A phenylalanine on a β-strand, close to the C-terminal helix, is the landmark of this site on ENT58_04365, a nucleoside-triphosphatase from the TACK group of archaea. Variants of a 67-residue helical minibinder were ranked against this target, each candidate being compared with the baseline, the best design up to that point. The structures and binding outcomes were all computed, with no laboratory measurements behind them.

Target sequence: MIIAITGRPGIGKSTVCLKVIDLLRNKGFKVGGVICPEIRECGVRVGFKVLDLISGKEGLLAHVKYSSPFTVGKYFVQLESFESVAIPALEDALNNADVIIFDEIGPMELKSKKVLDLLSFISNNVNKPLLIVVHWKIGSSIRNIISGDYQIFEVTFENRNTLPMLIFKLIVGGLKNGLA

Starting binder: MRIRMTPAGRRVFERVYRRLRARDPAFAERFAANFEAISRQVLGPMSEETARALSQSFLAEFREERQ

Computed backbone of the complex, before any changes:
Amino acid sequence: MIIAITGRPGIGKSTVCLKVIDLLRNKGFKVGGVICPEIRECGVRVGFKVLDLISGKEGLLAHVKYSSPFTVGKYFVQLESFESVAIPALEDALNNADVIIFDEIGPMELKSKKVLDLLSFISNNVNKPLLIVVHWKIGSSIRNIISGDYQIFEVTFENRNTLPMLIFKLIVGGLKNGLA
Amino acid sequence: MRIRMTPAGRRVFERVYRRLRARDPAFAERFAANFEAISRQVLGPMSEETARALSQSFLAEFREERQ
């Protein structure tokens, strides 16, 4: 089961994803993969980190200060730091999680061929549920990265409060379909 | 815009709906209404895999309510 969510900036895509993670953990499922929270200083967003959902290990995805050859807007992408957390997190999730999360496939994460190749491998070769958050500019172009069958939802003001439970039910239903 | 399912997804829905209607028509209508509401949130047609997952969730609720 591959579920993608997309939507306009600020609509609450990552909040929906976090609520699904909480619902899954409260039901006793092992949740792995990565999320990429914002870094704020004095109320101003200055970057993004990467967090391994199993180990709690963190790294830097992007920042306005630490120069690098890869940029998205005002942010310098920290590929080595990102990959040093994201690759082990996805590998650990492959072996030890019931459900795999990736928040977000966006312009910053797309700079890493290694992470995208591993995510593509997971989507094609692993029967575990995969929840991905997709940057709004990518949307349905996600099929260039994820070649397996997937269902994509748009987060809207009207559905953002009900969508977490729906996605949770789909994931749990997908786990039951995979059990003998 | 019409409710969209793949042909395989529609066969899953119809099979489960008929089984539920035979046992509990009111629950079968809730099942159908929920499928319709969810299909409006999906970009593109609802797949066979999604229809199976939704059906499993509703069948679990059906069993629990009869306990």
């Amino acid at each position: 089961m591959i579920i993608a969510i997309t939507g306009r900036p600020g609509i609450g895509k990552s909040t929906v994803c976090l609520k699904v993670i909480d619902l899954l953990r409260n039901k006793g499922f092992k949740v792995g993969g990565v999320i990429c929270p914002e870094i704020r200083e004095c109320g101003v967003r200055v970057g993004f980190k990467v967090l391994d959902l199993i180990s709690g290990k963190e790294g830097l995805l992007a920042h306005v200060k630490y120069s690098s050859p890869f940029t998205v807007g005002k942010y310098f992408v920290q590929l080595e730091s990102f990959e040093s957390v994201a690759i082990p997190a996805l590998e650990d999730a492959l072996n030890n999680a019931d459900v795999i999360i990736f928040d977000e496939i966006g312009p910053m994460e797309l700079k890493s061929k290694k992470v995208l190749d591993l995510l593509s491998f997971i989507s094609n070769n692993v029967n575990k549920p995969l929840l991905i958050v997709v940057h709004w500019k990518i949307g349905s172009s996600i099929r260039n990265i994820i070649s397996g069958d997937y269902q994509i939802f748009e987060v809207t003001f009207e559905n953002r409060n009900t969508l977490p439970m729906l996605i949770f039910k789909l994931i749990v239903g997908g786990l039951k379909n995979g059990l003998a | 815009m019409r409710i969209r399912m793949t042909p395989a997804g529609r066969r899953v829905f119809e099979r489960v709906y008929r089984r539920l209607r035979a046992r509990d028509p009111a629950f079968a209508e809730r099942f159908a209404a929920n499928f319709e509401a969810i299909s409006r949130q999906v970009l593109g047609p609802m797949s066979e895999e999604t229809a199976r997952a939704l059906s499993q969730s509703f069948l679990a609720e059906f069993r629990e309510e009869r306990q």

## Candidate 1: G9A and I38V

G9A changed the binder's first helix and I38V its second. The starting design could not be placed reliably on the target, so its contacts were unknown. When both changes were introduced, predicted binding was essentially unchanged, and neither was kept. Val38 lay against the target's Phe153 and Leu166, while Ala9 found no consistent partner.

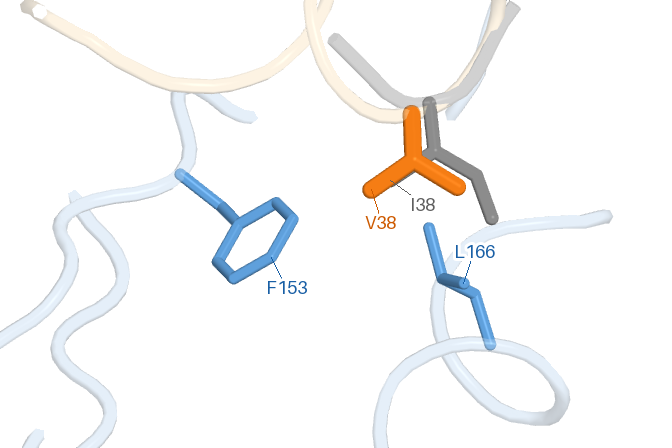
I38V beside target Phe153 and Leu166, with the old side chain in gray, the new one in orange and target residues in blue. Each close-up shows one of several predicted models, with close polar atoms joined by dashes; some don't hold up in repeat predictions, and the text doesn't count them.

## Candidate 2: Q56E

Q56E put a negative charge in the binder's third helix, replacing a glutamine with no defined contacts. The change was predicted to disfavor complex formation and was dropped. This candidate also lacked a reliable placement, leaving no contacts to explain the result.

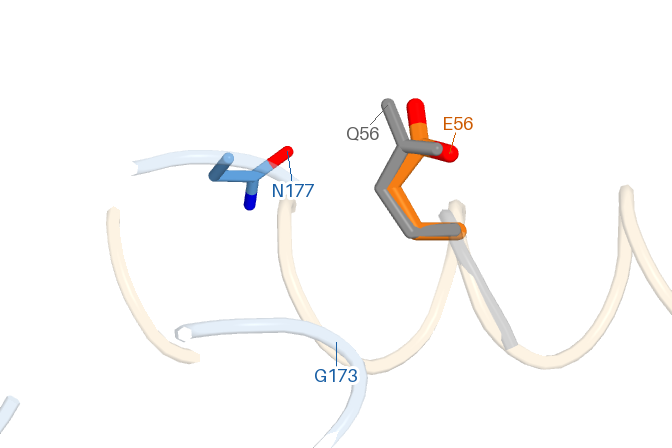
Q56E with target Gly173 and Asn177.

## Candidate 3: V42K

V42K placed a long, positively charged lysine in the loop after the binder's second helix, where the valine's partners were unknown. With it included, the binder was expected to underperform the baseline, so the starting design stayed. No clear binding geometry emerged.

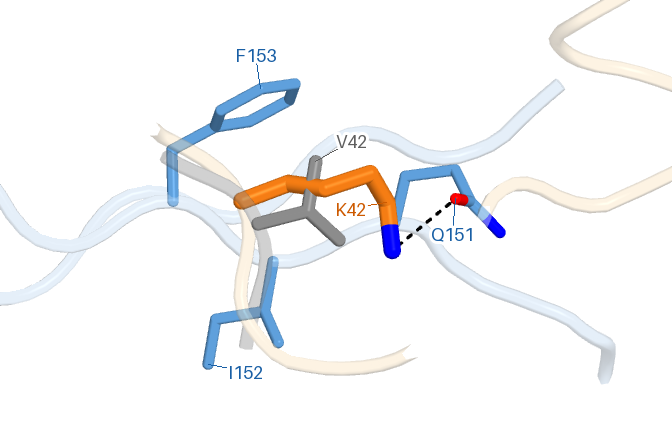
V42K with target Gln151, Ile152 and Phe153.

## Candidate 4: Q41H and G44Q

Q41H altered the end of the binder's second helix and G44Q the following loop, both at positions without established contacts. Once the pair was in place, the binder was predicted to bind more tightly, and it became the baseline.

The complex now had a defined arrangement. His41 formed a backbone-to-backbone hydrogen bond with target Glu154, hydrogen-bonded to Asn159 and rested against Leu163. Gln44 made a backbone hydrogen bond with target Gln151. Together they may have helped align the loop along the target's strand.

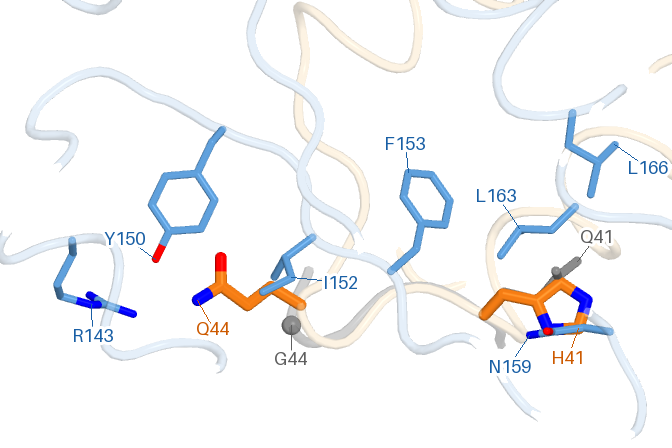
Q41H and G44Q amid target residues including Ile152, Phe153, Asn159 and Leu163.

## Candidate 5: V42I and M46H

V42I enlarged a loop residue that sat against target Gln151 and Phe153, while M46H replaced one that only grazed Gln151. When these entered the baseline, predicted binding weakened sharply, and they were discarded. The binder lost its defined placement. Crowding at position 42 was plausible, though the histidine could also have contributed.

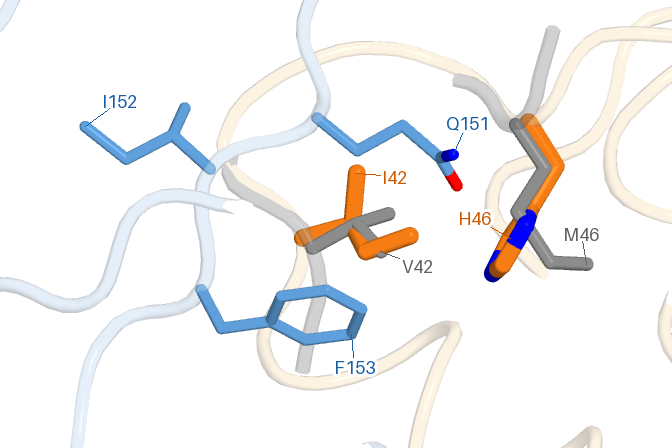
V42I and M46H with target Gln151, Ile152 and Phe153.

## Candidate 6: Q44G and S57E

Q44G removed the glutamine bonded through the backbone to target Gln151. S57E replaced a third-helix serine that touched target Lys169 and hydrogen-bonded to its backbone. The pair was computed to disfavor complex formation strongly and was set aside. No dependable arrangement remained. Glycine may have loosened the loop, and a charged glutamate cannot donate a hydrogen bond as serine does.

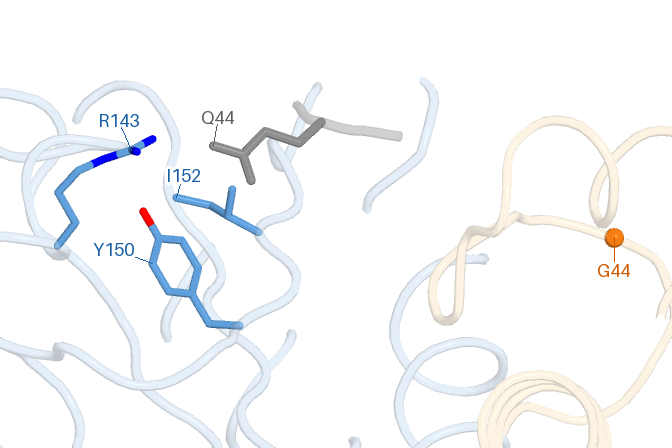
Q44G, laid onto the earlier design's pose, with target Arg143, Tyr150 and Ile152.

## Candidate 7: Q44G

Here Q44G came alone, again replacing the loop residue linked to target Gln151. With glycine there, the binder was expected to trail the baseline, so Gln44 stayed.

The placement again became uncertain. Since glycine can make backbone bonds too, glutamine's advantage may have lain in restraining the loop. The loss was smaller than in the previous candidate, suggesting that S57E had carried its own cost.

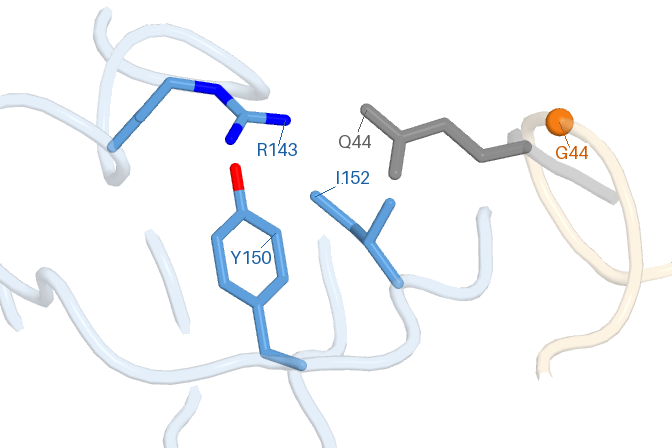
Q44G with target Arg143, Tyr150 and Ile152.

## Candidate 8: R52L

R52L exchanged a third-helix arginine, which just brushed target Asn177, for leucine. After the swap, the binder was predicted to bind as before, and Arg52 was retained. Leu52 made a backbone hydrogen bond with Asn177, while binder Gln44 reached target Ile152 and binder Gln56 met Asn177. These extra contacts brought no evident benefit.

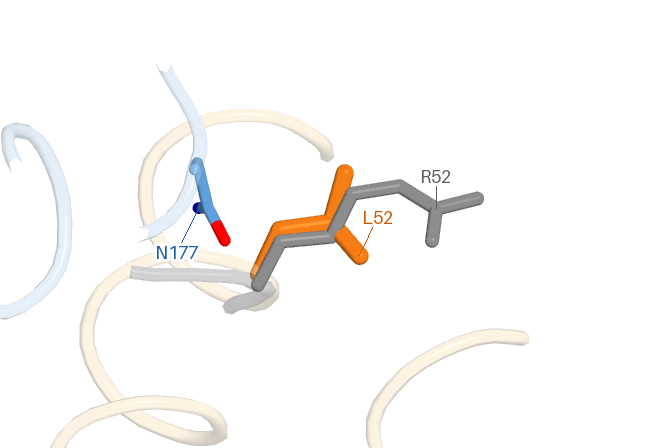
R52L with target Asn177.

## Candidate 9: Q56M and A60G

In the third helix, Q56M replaced a residue lying against target Gly173, and A60G one that skimmed Lys176. When both were introduced, modelled binding hardly moved, and the baseline stood. Met56 touched both Gly173 and Lys176, while Gly60 remained marginal. Either both changes mattered little, or added contact offset glycine's poor helix propensity.

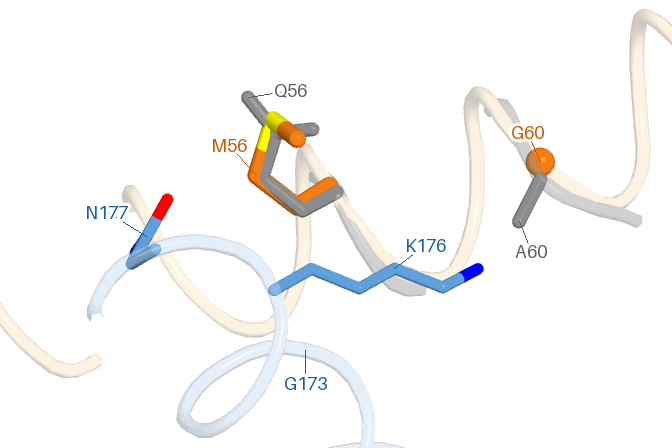
Q56M and A60G with target Gly173, Lys176 and Asn177.

## Candidate 10: V42E and L43M

V42E put an acid where valine met target Gln151 and Phe153. L43M replaced the neighboring leucine, which paired backbones with target Ile152 and leaned on Ile152 and Glu154. The combination was predicted to disfavor the complex heavily and was rejected. The binder no longer had a reliable position. Burying a charge beside an aromatic ring could have been costly, but methionine's effect was not separated out.

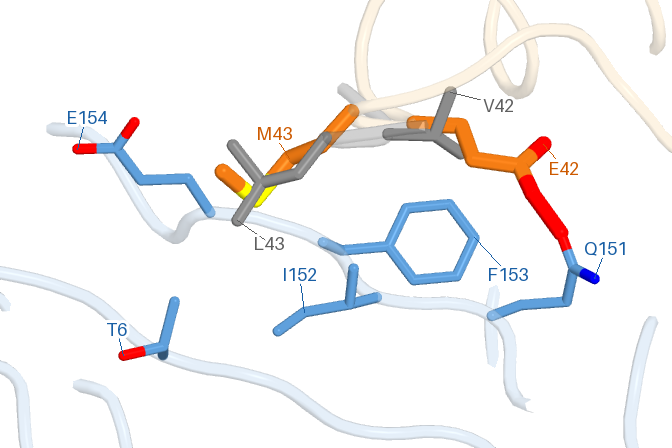
L43M and V42E with target Thr6 and the stretch from Gln151 to Glu154.

## Candidate 11: I38L

I38L reshaped the second-helix side chain that rested on target Phe153 and Leu166. With leucine included, the binder was expected to outbind the baseline, and the change was carried forward.

Leu38 kept the same partners. Elsewhere, binder Asn34 reached target Leu166, and binder Arg52 and Gln56 engaged target Asn177. Leucine branches farther from the backbone than isoleucine or valine, which may have suited both the helix and this hydrophobic patch.

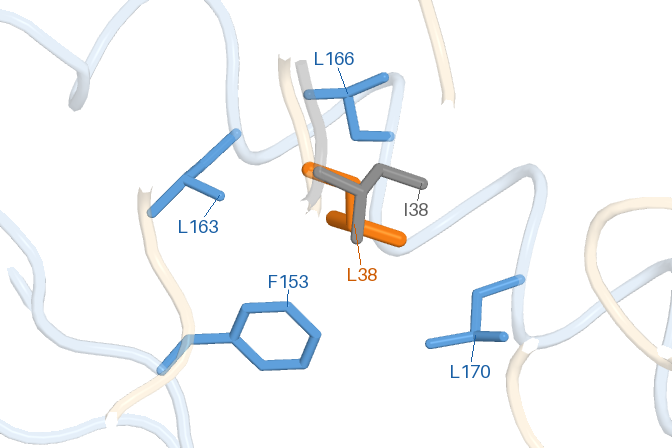
I38L with target Phe153, Leu163, Leu166 and Leu170.

## Candidate 12: V42A

V42A trimmed the loop valine that contacted target Gln151 and Phe153. Once alanine took its place, the binder was predicted to bind far more tightly, making this the baseline.

Ala42 still touched Phe153, and binder Pro45 gained a backbone hydrogen bond with target Gln151. A smaller side chain probably let the loop settle against the strand. That would also fit the poor showing of candidates carrying lysine, isoleucine or glutamate here.

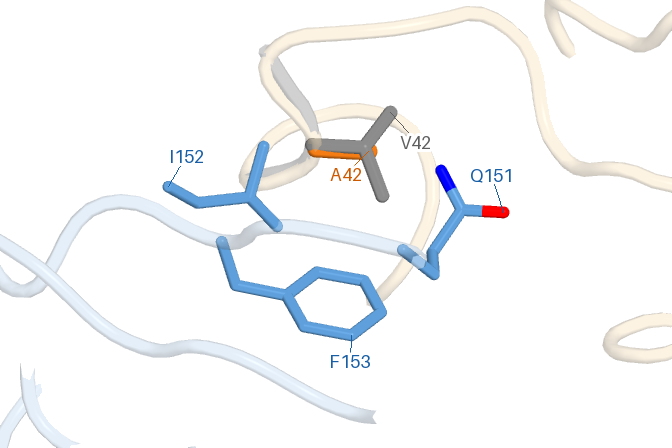
V42A with target Gln151, Ile152 and Phe153.

## Candidate 13: M46L and A60L

M46L changed a loop methionine that by now lay against target Phe153. A60L enlarged a third-helix alanine with no persistent contact. When the two were introduced, predicted binding improved, and both joined the baseline.

Leu46 only grazed target Gln151 and Phe153, whereas Leu60 reached Lys176, whose long hydrocarbon stem can accommodate a nonpolar neighbor. That contact may have helped, but neither change was tested alone.

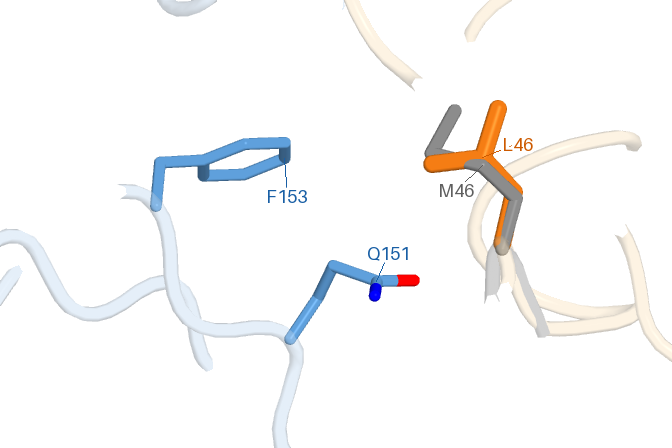
M46L with target Gln151 and Phe153.

## Candidate 14: H41F and S57E

H41F replaced the histidine that bonded to target Glu154 and Asn159 and touched Leu163. S57E replaced the serine bonded to the backbone of target Lys169. In the prediction, these changes disfavored complex formation, and neither was kept.

Phe41 preserved the backbone pairing with Glu154 but lost the hydrogen bond to Asn159. Glu57 gave up serine's bond and formed a salt bridge with target Lys176, while binder Glu61 formed another with Lys169. Binder Thr50, Gln56 and Phe58 also lost contacts. The salt bridges apparently did not repay these losses, although the blame could not be divided between the changes.

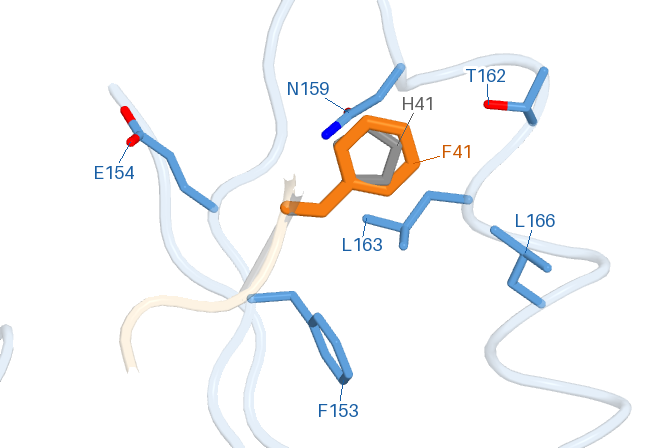
H41F amid target residues including Glu154, Asn159, Leu163 and Leu166.

## Candidate 15: A42F

A42F put an aromatic ring on the loop alanine that touched target Phe153. As long as it was present, the binder was expected to fall far short of the baseline, so Ala42 stayed. No trustworthy placement was found, consistent with too little room for a bulky side chain.

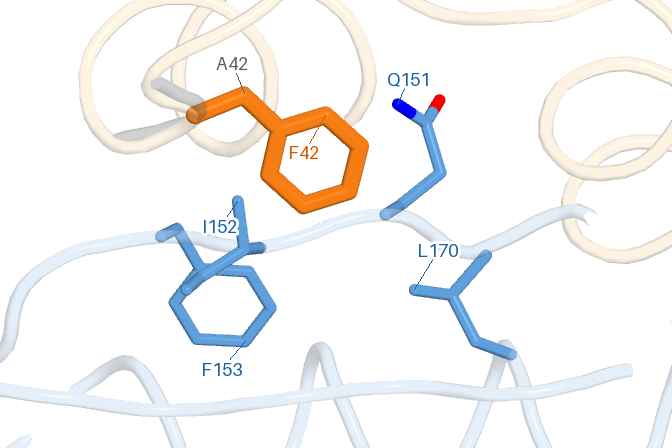
A42F with target Gln151, Ile152, Phe153 and Leu170.

## Candidate 16: L54I

L54I moved the branch point of a third-helix leucine lying along target Lys169. Once it was made, modelled binding was much as before, and Leu54 remained. Ile54 lightly touched target Leu170. Binder Arg52 gained a backbone hydrogen bond with target Asn177, while binder Asn34 lost touch with Leu166, perhaps an even trade.

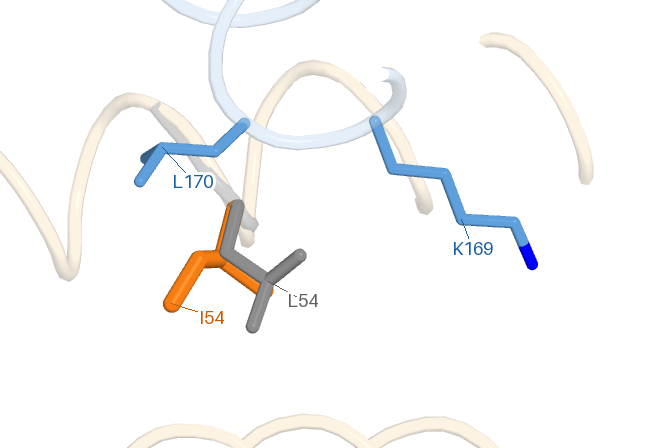
L54I with target Lys169 and Leu170.

## Candidate 17: S47R

S47R replaced a loop serine that made a backbone hydrogen bond with target Gln151. When arginine was introduced, predicted binding was essentially unchanged, and it was not adopted. Arg47 kept that bond, touched target Asp149 and hydrogen-bonded to the backbone of Tyr150. The cost of ordering a long, flexible side chain may have cancelled those gains.

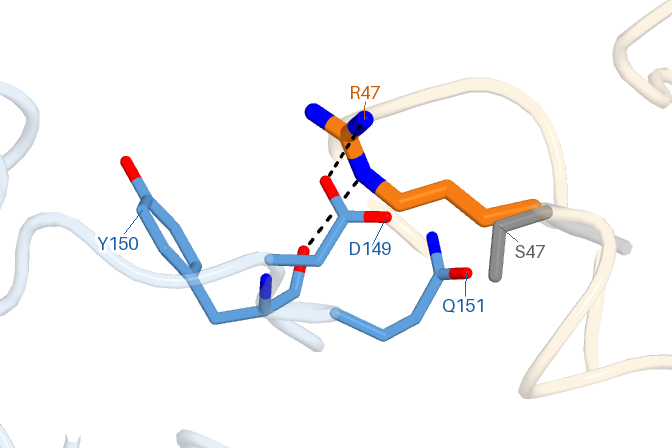
S47R with target Asp149, Tyr150 and Gln151.

## The resulting design and what the target wanted

Candidate 13 was the best overall, with far better predicted binding than the start. It carried I38L, Q41H, V42A, G44Q, M46L and A60L, and its interface was modelled with confidence.

Final binder: MRIRMTPAGRRVFERVYRRLRARDPAFAERFAANFEALSRHALQPLSEETARALSQSFLLEFREERQ

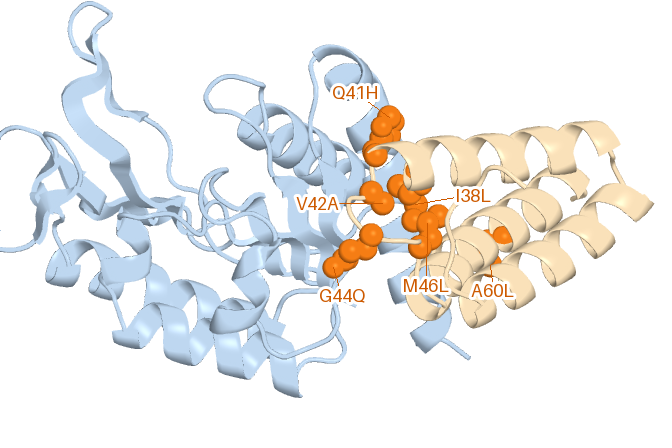
The whole final complex, with the target in pale blue, the binder in pale orange and side chains that differ from the start as orange spheres.

Above all, the predictions favored a binder that ran its backbone along the target strand from Gln151 to Glu154, with hydrogen bonds from binder His41, Leu43, Gln44, Pro45 and Ser47. That arrangement fared best with a small alanine at position 42, facing target Phe153, and with glutamine in preference to glycine at 44. Histidine at 41 also offered a polar partner to target Asn159, though its contribution was never isolated.

Around the loop, the predictions favored leucine at binder position 38 against target Phe153 and Leu166, leucines at 46 and 60 taken as a pair, and a serine at 57 able to bond to the backbone of target Lys169. They argued against bulk or charge at 42, glycine at 44 and, less certainly, glutamate at 57. Extra contacts from binder positions 47, 52 and 56 brought no clear predicted gain.